Student: How does an antibody grip a surface where charged side chains sit among greasy ones? The target is a SiaC family regulatory phosphoprotein domain-containing protein from Bacteroidota.

Target sequence: MPEKLIIDSTEDTPKVIFDAENKIFQISERSLPENAIGFYESLLNWLTQYSKNPIELTIFDFKLEYFNTASAKQIAKILLILENIGKKKNVVINWYFKKEDADMLSSGTRFSKLINLNFNFAEY

Starting antibody Fv: VH: QVQLVQSGAEVKKPGASVKVSCKAFGYTFTDYLIHWVRQAPGQGLEWVGWIGPEDGSTKYAQKFQGRVTMTRDTSISTAYMELSRLRSDDTAVYYCARDLEEDDPGIFAVWGQGTMVTVSS VL: DIQMTQSPSSVSASVGDRVTIACRASQDINKYLNWYQQRPGKAPQLLIYAADKLQSGVPSRFSGSGSGTDFTLTINSLQPEDFATYYCQQDKKLPTTFGGGTKLEIK

A model of the two together, with the target as the first chain:
């Protein structure tokens, strides 16, 4: 069980809470990093380590107001790690979108077609 | 013009394997998924799976898990579908198809001409 | 899996007629519904996507409508080239699935 990963948001980078002890797995706010690979590397490393001994039910929240194409590629990598966890434990994706944000809903729907996990779409 | 061209018809015996090719023209091959869809004679359409040509990632319908393998050769813009342990009910026309847009999978805007695979003893 | 049910399975009609084909999903698919035309011996061709959006090059006599679970394809003023089989398909969730088809025949 890796120690929790907490990253405060900036103007261009999302807030991250990965805390297996408290069962909190969240990426929120905005993702426009200049170096998406560099920013997401610690998230991917954390999730890879977590995947070795995951908890019985992982509820993973994407509450992103916006993300660029480079971030979308990193989010896909996160979802692939979670899909692999889903083969042996329960994983549920909560994809949040603001009312009237058809683009965010569409993005989550596209990911749900590529990833074999249960997606819940939640309006806020 | 965007086009998908498939290999020719195949006749196989039960228990054999078949490999169908799909060559892409007129677009950047690695930007779009290639889906495979089959149609038994006089029947409807059934999705087999997709391959992402950039990284070779695949997703298969559960019915075909363990019998289908999708590959690609990016140097010749060609996708392949191999189906093993063939049964008579695998007799179908096999189509490759490309999405309308690269970021919205599942809308099949471009189709190959189809490859008839006949499985008979 | 999301099951798609088309009705009728076949329709007999004349040039100039108006035809409506129905498609029902076993669960809510919002507007993630596409329509294809397949002429005998040919590959399917995309007609309508996102329930009601006309694909480039498709004549305006074709239209789609619906949301949720119930969808229709309408062909106004049938032409000789419209006698084909029509399939609906959901692309909301994997595996993507097709209706059983509606064969449109000349009367």

Tutor: It must cover the hydrophobic groups without leaving buried charges unpaired. All structures and outcomes here are computational estimates, not measurements. Numbering runs sequentially along each chain, and the starting design is our first incumbent.

Student: What do heavy-chain D55F and P105Y do?

Tutor: Together they are expected to hurt. In the incumbent, D55 in CDR-H2 has no steady partner, while P105 in CDR-H3 rests against target R110, K113 and L114, with a backbone hydrogen bond to K113. The candidate has no reliable pose, so neither bulky ring can be singled out.

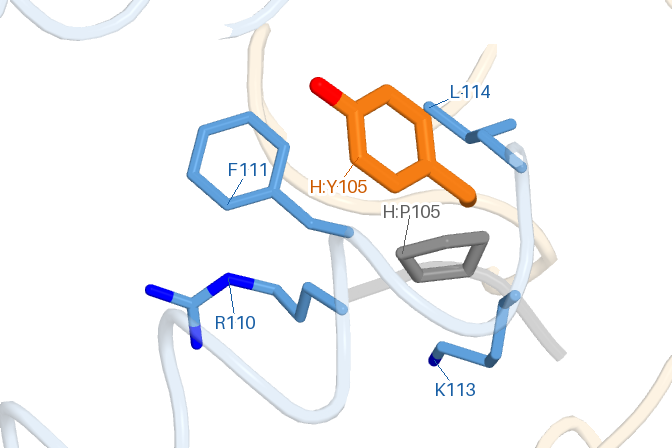
Heavy-chain P105Y, with the old side chain gray, the new one orange, and target R110, F111, K113 and L114 blue. Here and below, any dashes link polar atoms that lie close in one sampled model; the discussion ignores those that don't recur across predictions.

Student: And heavy-chain L33V with light-chain K92L?

Tutor: That candidate is inferior by the score. L33 in CDR-H1 only grazes target L114, as K92 in CDR-L3 does target T109 and K113. One edit shortens a side chain and the other removes a charge, but the resulting placement is uncertain, and these faint contacts don't explain the decline.

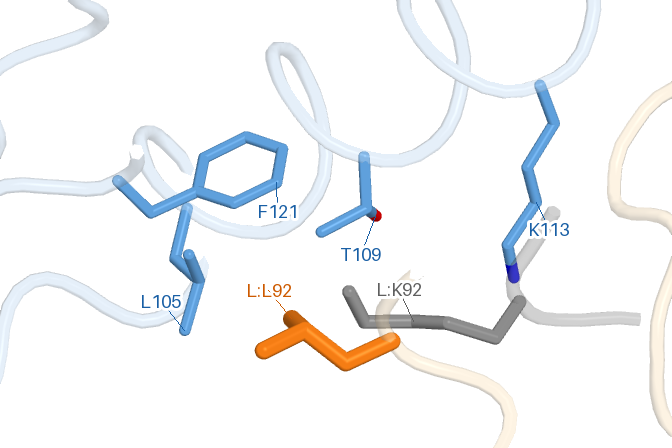
Light-chain K92L with target L105, T109, K113 and F121.

Student: How about heavy-chain L33I with light-chain L94W?

Tutor: It is expected to be a weaker binder. L94 in CDR-L3 lies against target K113. Tryptophan might crowd that lysine, but no dependable pose shows this, and the isoleucine's different branching could also matter.

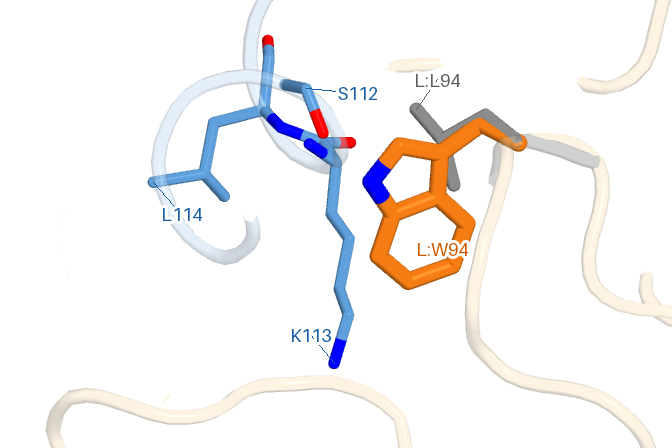
Light-chain L94W laid onto the incumbent's pose, with target S112, K113 and L114.

Student: What about heavy-chain K59N and P105W?

Tutor: The pair is computed to be favorable and enters the incumbent. K59 in CDR-H2 merely brushes the target, whereas the shorter, neutral asparagine hydrogen-bonds to target E83 and the L114 backbone. W105 keeps proline's contacts except the packing against target K113.

The pose also shifts. Heavy-chain W50 gains contacts with target L80 and the L114 backbone, and heavy-chain E54 forms a salt bridge with target K73, while light-chain D91 loses its backbone hydrogen bond to target K113. Either edit could be responsible.

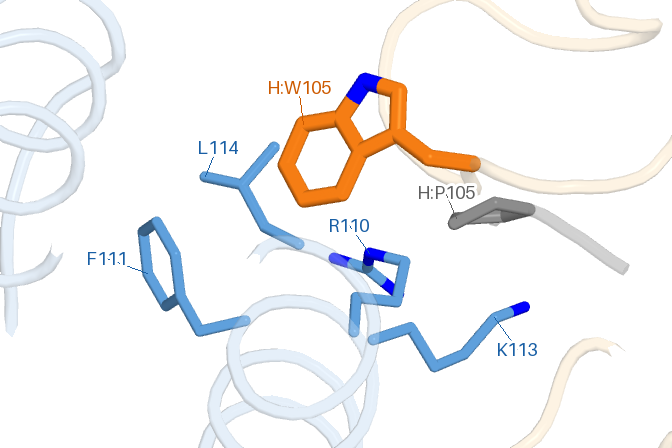
Heavy-chain P105W with target R110, F111, K113 and L114.

Student: What if heavy-chain W105P restores the proline, alongside light-chain K92F?

Tutor: This candidate is superior by the score and becomes the incumbent. Proline packs against target K113 and L114, giving up tryptophan's contact with R110. Where lysine hardly reaches the surface, F92 settles against target T109 and F121, plausibly a good home for an aromatic ring.

The antibody moves again, bringing light-chain N30 and Y32 onto target L105. Heavy-chain W50 and E54 lose their recent gains, though W50 now hydrogen-bonds to the target's K113 backbone. This comparison cannot divide the credit.

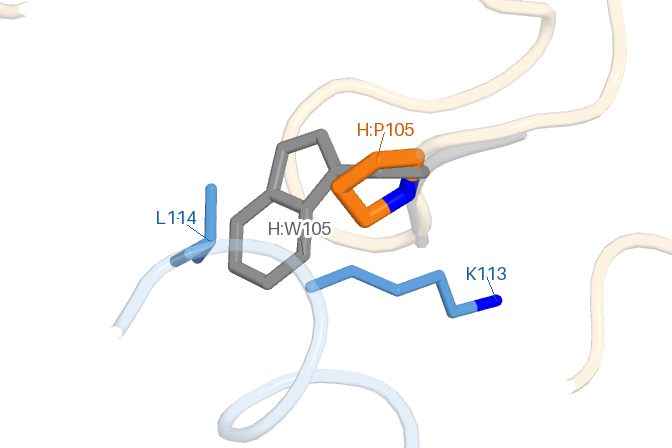
Heavy-chain W105P, the old binder laid onto the new pose, with target K113 and L114.

Student: How do heavy-chain D104W and light-chain F92T fare?

Tutor: They are expected to hurt badly. D104 in CDR-H3 forms salt bridges with target R110 and K113, which tryptophan cannot do, and threonine lacks the ring that meets target F121. Either loss could matter, and the candidate cannot be placed with confidence.

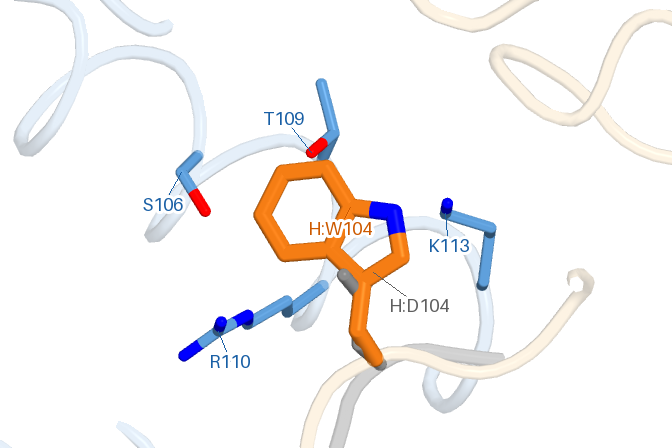
Heavy-chain D104W laid onto the incumbent's pose, with target S106, T109, R110 and K113.

Student: And light-chain Y32F alone?

Tutor: It is computed to be strongly unfavorable. Y32 in CDR-L1 packs against target L105 and T109 and hydrogen-bonds to T109. Phenylalanine lacks only the hydroxyl, yet yields no reliable pose, suggesting that this bond helps position the loop.

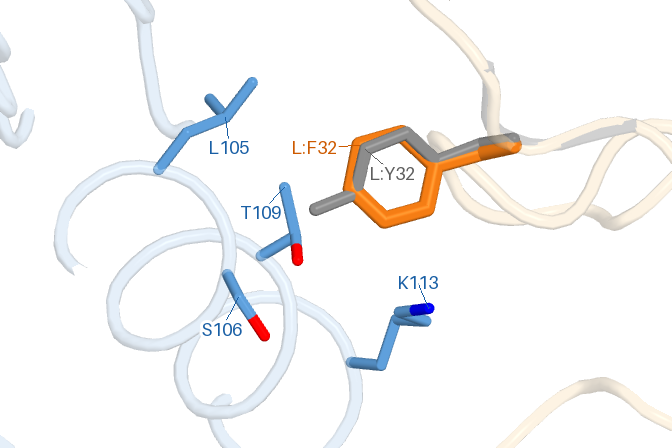
Light-chain Y32F laid onto the incumbent's pose, with target L105, S106, T109 and K113.

Student: What comes of heavy-chain P53L with light-chain L94S?

Tutor: A weaker binder is expected. Position 53 in CDR-H2 makes no lasting contact with either side chain. Serine gives up leucine's packing against target K113 and only skims S112, although light-chain K93 gains a hydrogen bond to the target's F119 backbone. Uncovering the hydrocarbon stem of target K113 may be the cost, but losing proline could also alter its loop.

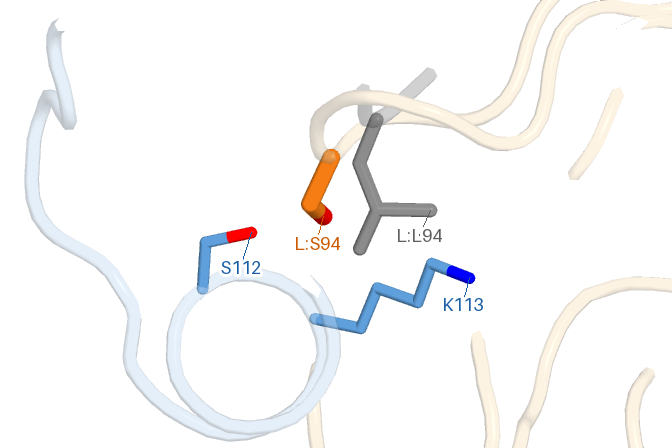
Light-chain L94S with target S112 and K113.

Student: And light-chain Y32H with K93S?

Tutor: By the score, that is inferior. Histidine only brushes target S106, T109 and K113, without tyrosine's packing or hydrogen bond, perhaps because its reach is shorter. In CDR-L3, serine loses K93's faint touch on target F119, so both edits may contribute.

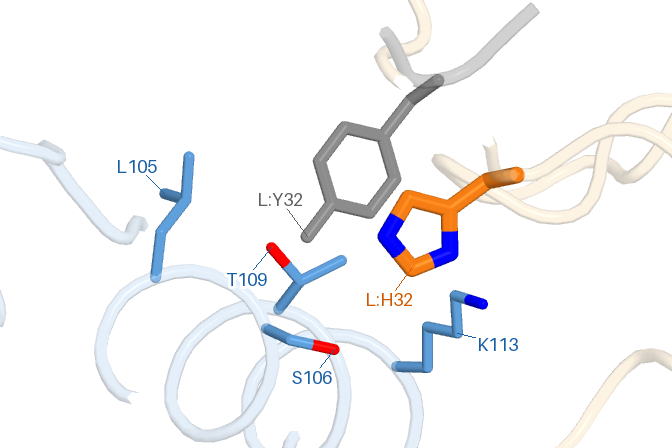
Light-chain Y32H with target L105, S106, T109 and K113.

Student: What about heavy-chain D104L with light-chain L94V?

Tutor: The candidate is expected to be a much weaker binder, and its placement is unresolved. Leucine resembles aspartate in shape but cannot pair with the charges of target R110 and K113, while valine shortens another neighbor of K113. Both D104 replacements suggest that the charge matters, though neither comes alone.

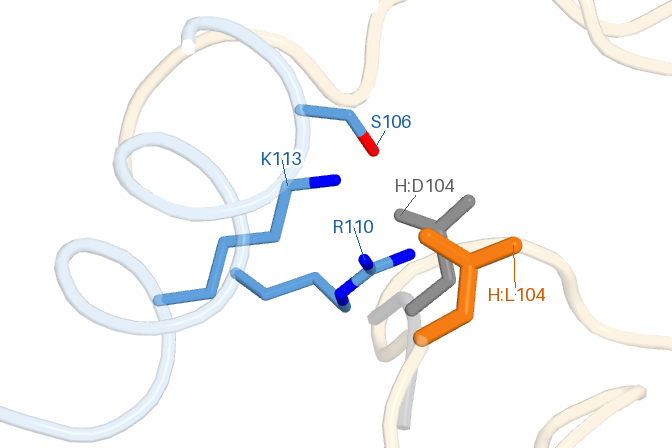
Heavy-chain D104L with target S106, R110 and K113.

Student: How does light-chain F92R compare?

Tutor: It is far inferior by the score. The ring lying against target T109 and F121 becomes a flexible, positive side chain near target K113. Lost packing and repulsion are both plausible, with no trustworthy pose to distinguish them.

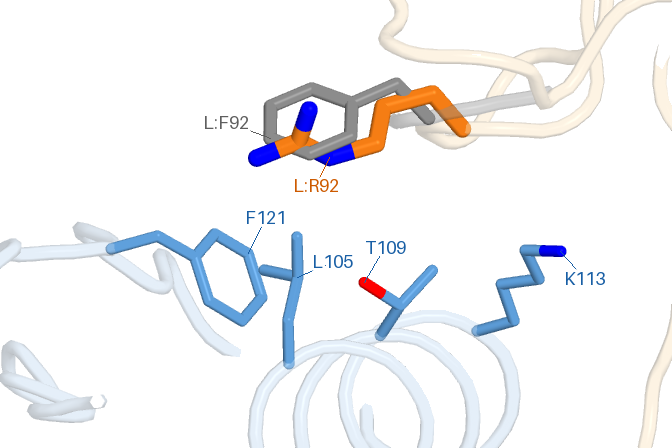
Light-chain F92R with target L105, T109, K113 and F121.

Student: And heavy-chain L33Y?

Tutor: That edit is expected to hurt greatly. In this incumbent, L33 nestles against target L114, leucine on leucine. The larger, more polar tyrosine gives no convincing pose and may simply not fit.

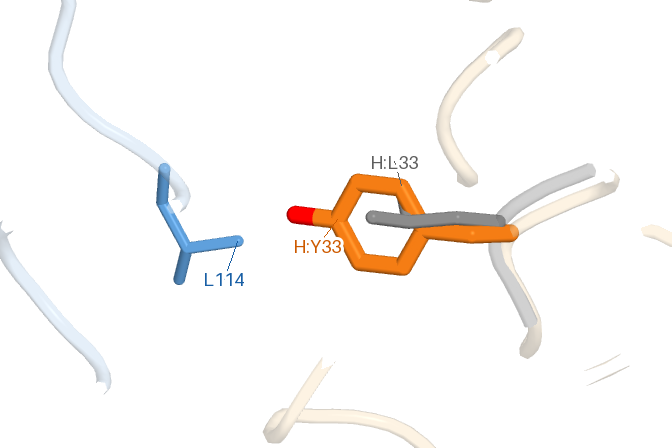
Heavy-chain L33Y with target L114.

Student: What does light-chain N30Y do?

Tutor: It is expected to help greatly, and joins the incumbent. N30 in CDR-L1 packs only against target L105, while tyrosine keeps that contact and reaches F97 too. Its broad ring probably covers this hydrophobic patch better than a small amide can.

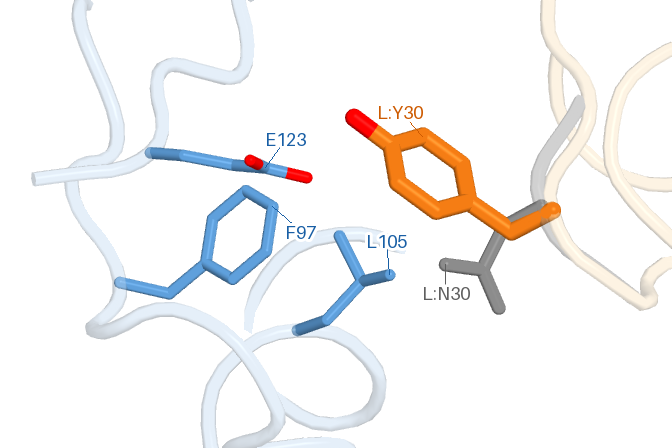
Light-chain N30Y with target F97, L105 and E123.

Student: And light-chain F92V?

Tutor: This is computed to be very unfavorable. Phenylalanine's packing against target T109 and F121 dwindles to glancing contacts, and light-chain Y32 loses its hydrogen bond to T109. Hydrophobicity alone seems insufficient: the ring apparently supplies reach and supports its neighbor.

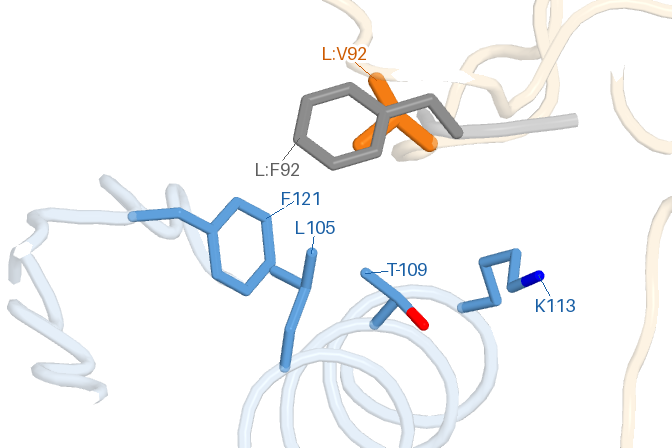
Light-chain F92V with target L105, T109, K113 and F121.

Student: Which design is best overall?

Tutor: The one carrying heavy-chain K59N with light-chain N30Y and K92F. It is expected to be a much stronger binder than the start, though its predicted interface is only moderately confident.

Final sequence: VH: QVQLVQSGAEVKKPGASVKVSCKAFGYTFTDYLIHWVRQAPGQGLEWVGWIGPEDGSTNYAQKFQGRVTMTRDTSISTAYMELSRLRSDDTAVYYCARDLEEDDPGIFAVWGQGTMVTVSS VL: DIQMTQSPSSVSASVGDRVTIACRASQDIYKYLNWYQQRPGKAPQLLIYAADKLQSGVPSRFSGSGSGTDFTLTINSLQPEDFATYYCQQDFKLPTTFGGGTKLEIK

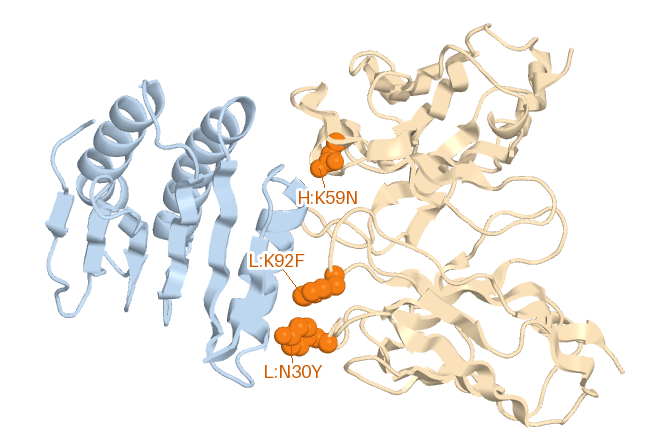
The final complex, target pale blue and binder pale orange, with side chains that differ from the start as orange spheres.

Student: So what does this target want?

Tutor: The predictions favor light-chain aromatics: Y30 over target F97 and L105, F92 against target T109 and F121, and Y32 offering its hydroxyl to target T109. They also favor acidic partners for the basic residues, with heavy-chain D104 bridging target R110 and K113, and light-chain D91 pairing with K113. Heavy-chain W50 and P105 and light-chain L94 supply nonpolar packing around target K113 and L114.

They disfavor valine or arginine at light-chain 92, removing the hydroxyl at light-chain 32, and tyrosine at heavy-chain 33. Less certainly, since those edits come in pairs, they argue against neutralizing heavy-chain D104 or resizing light-chain L94.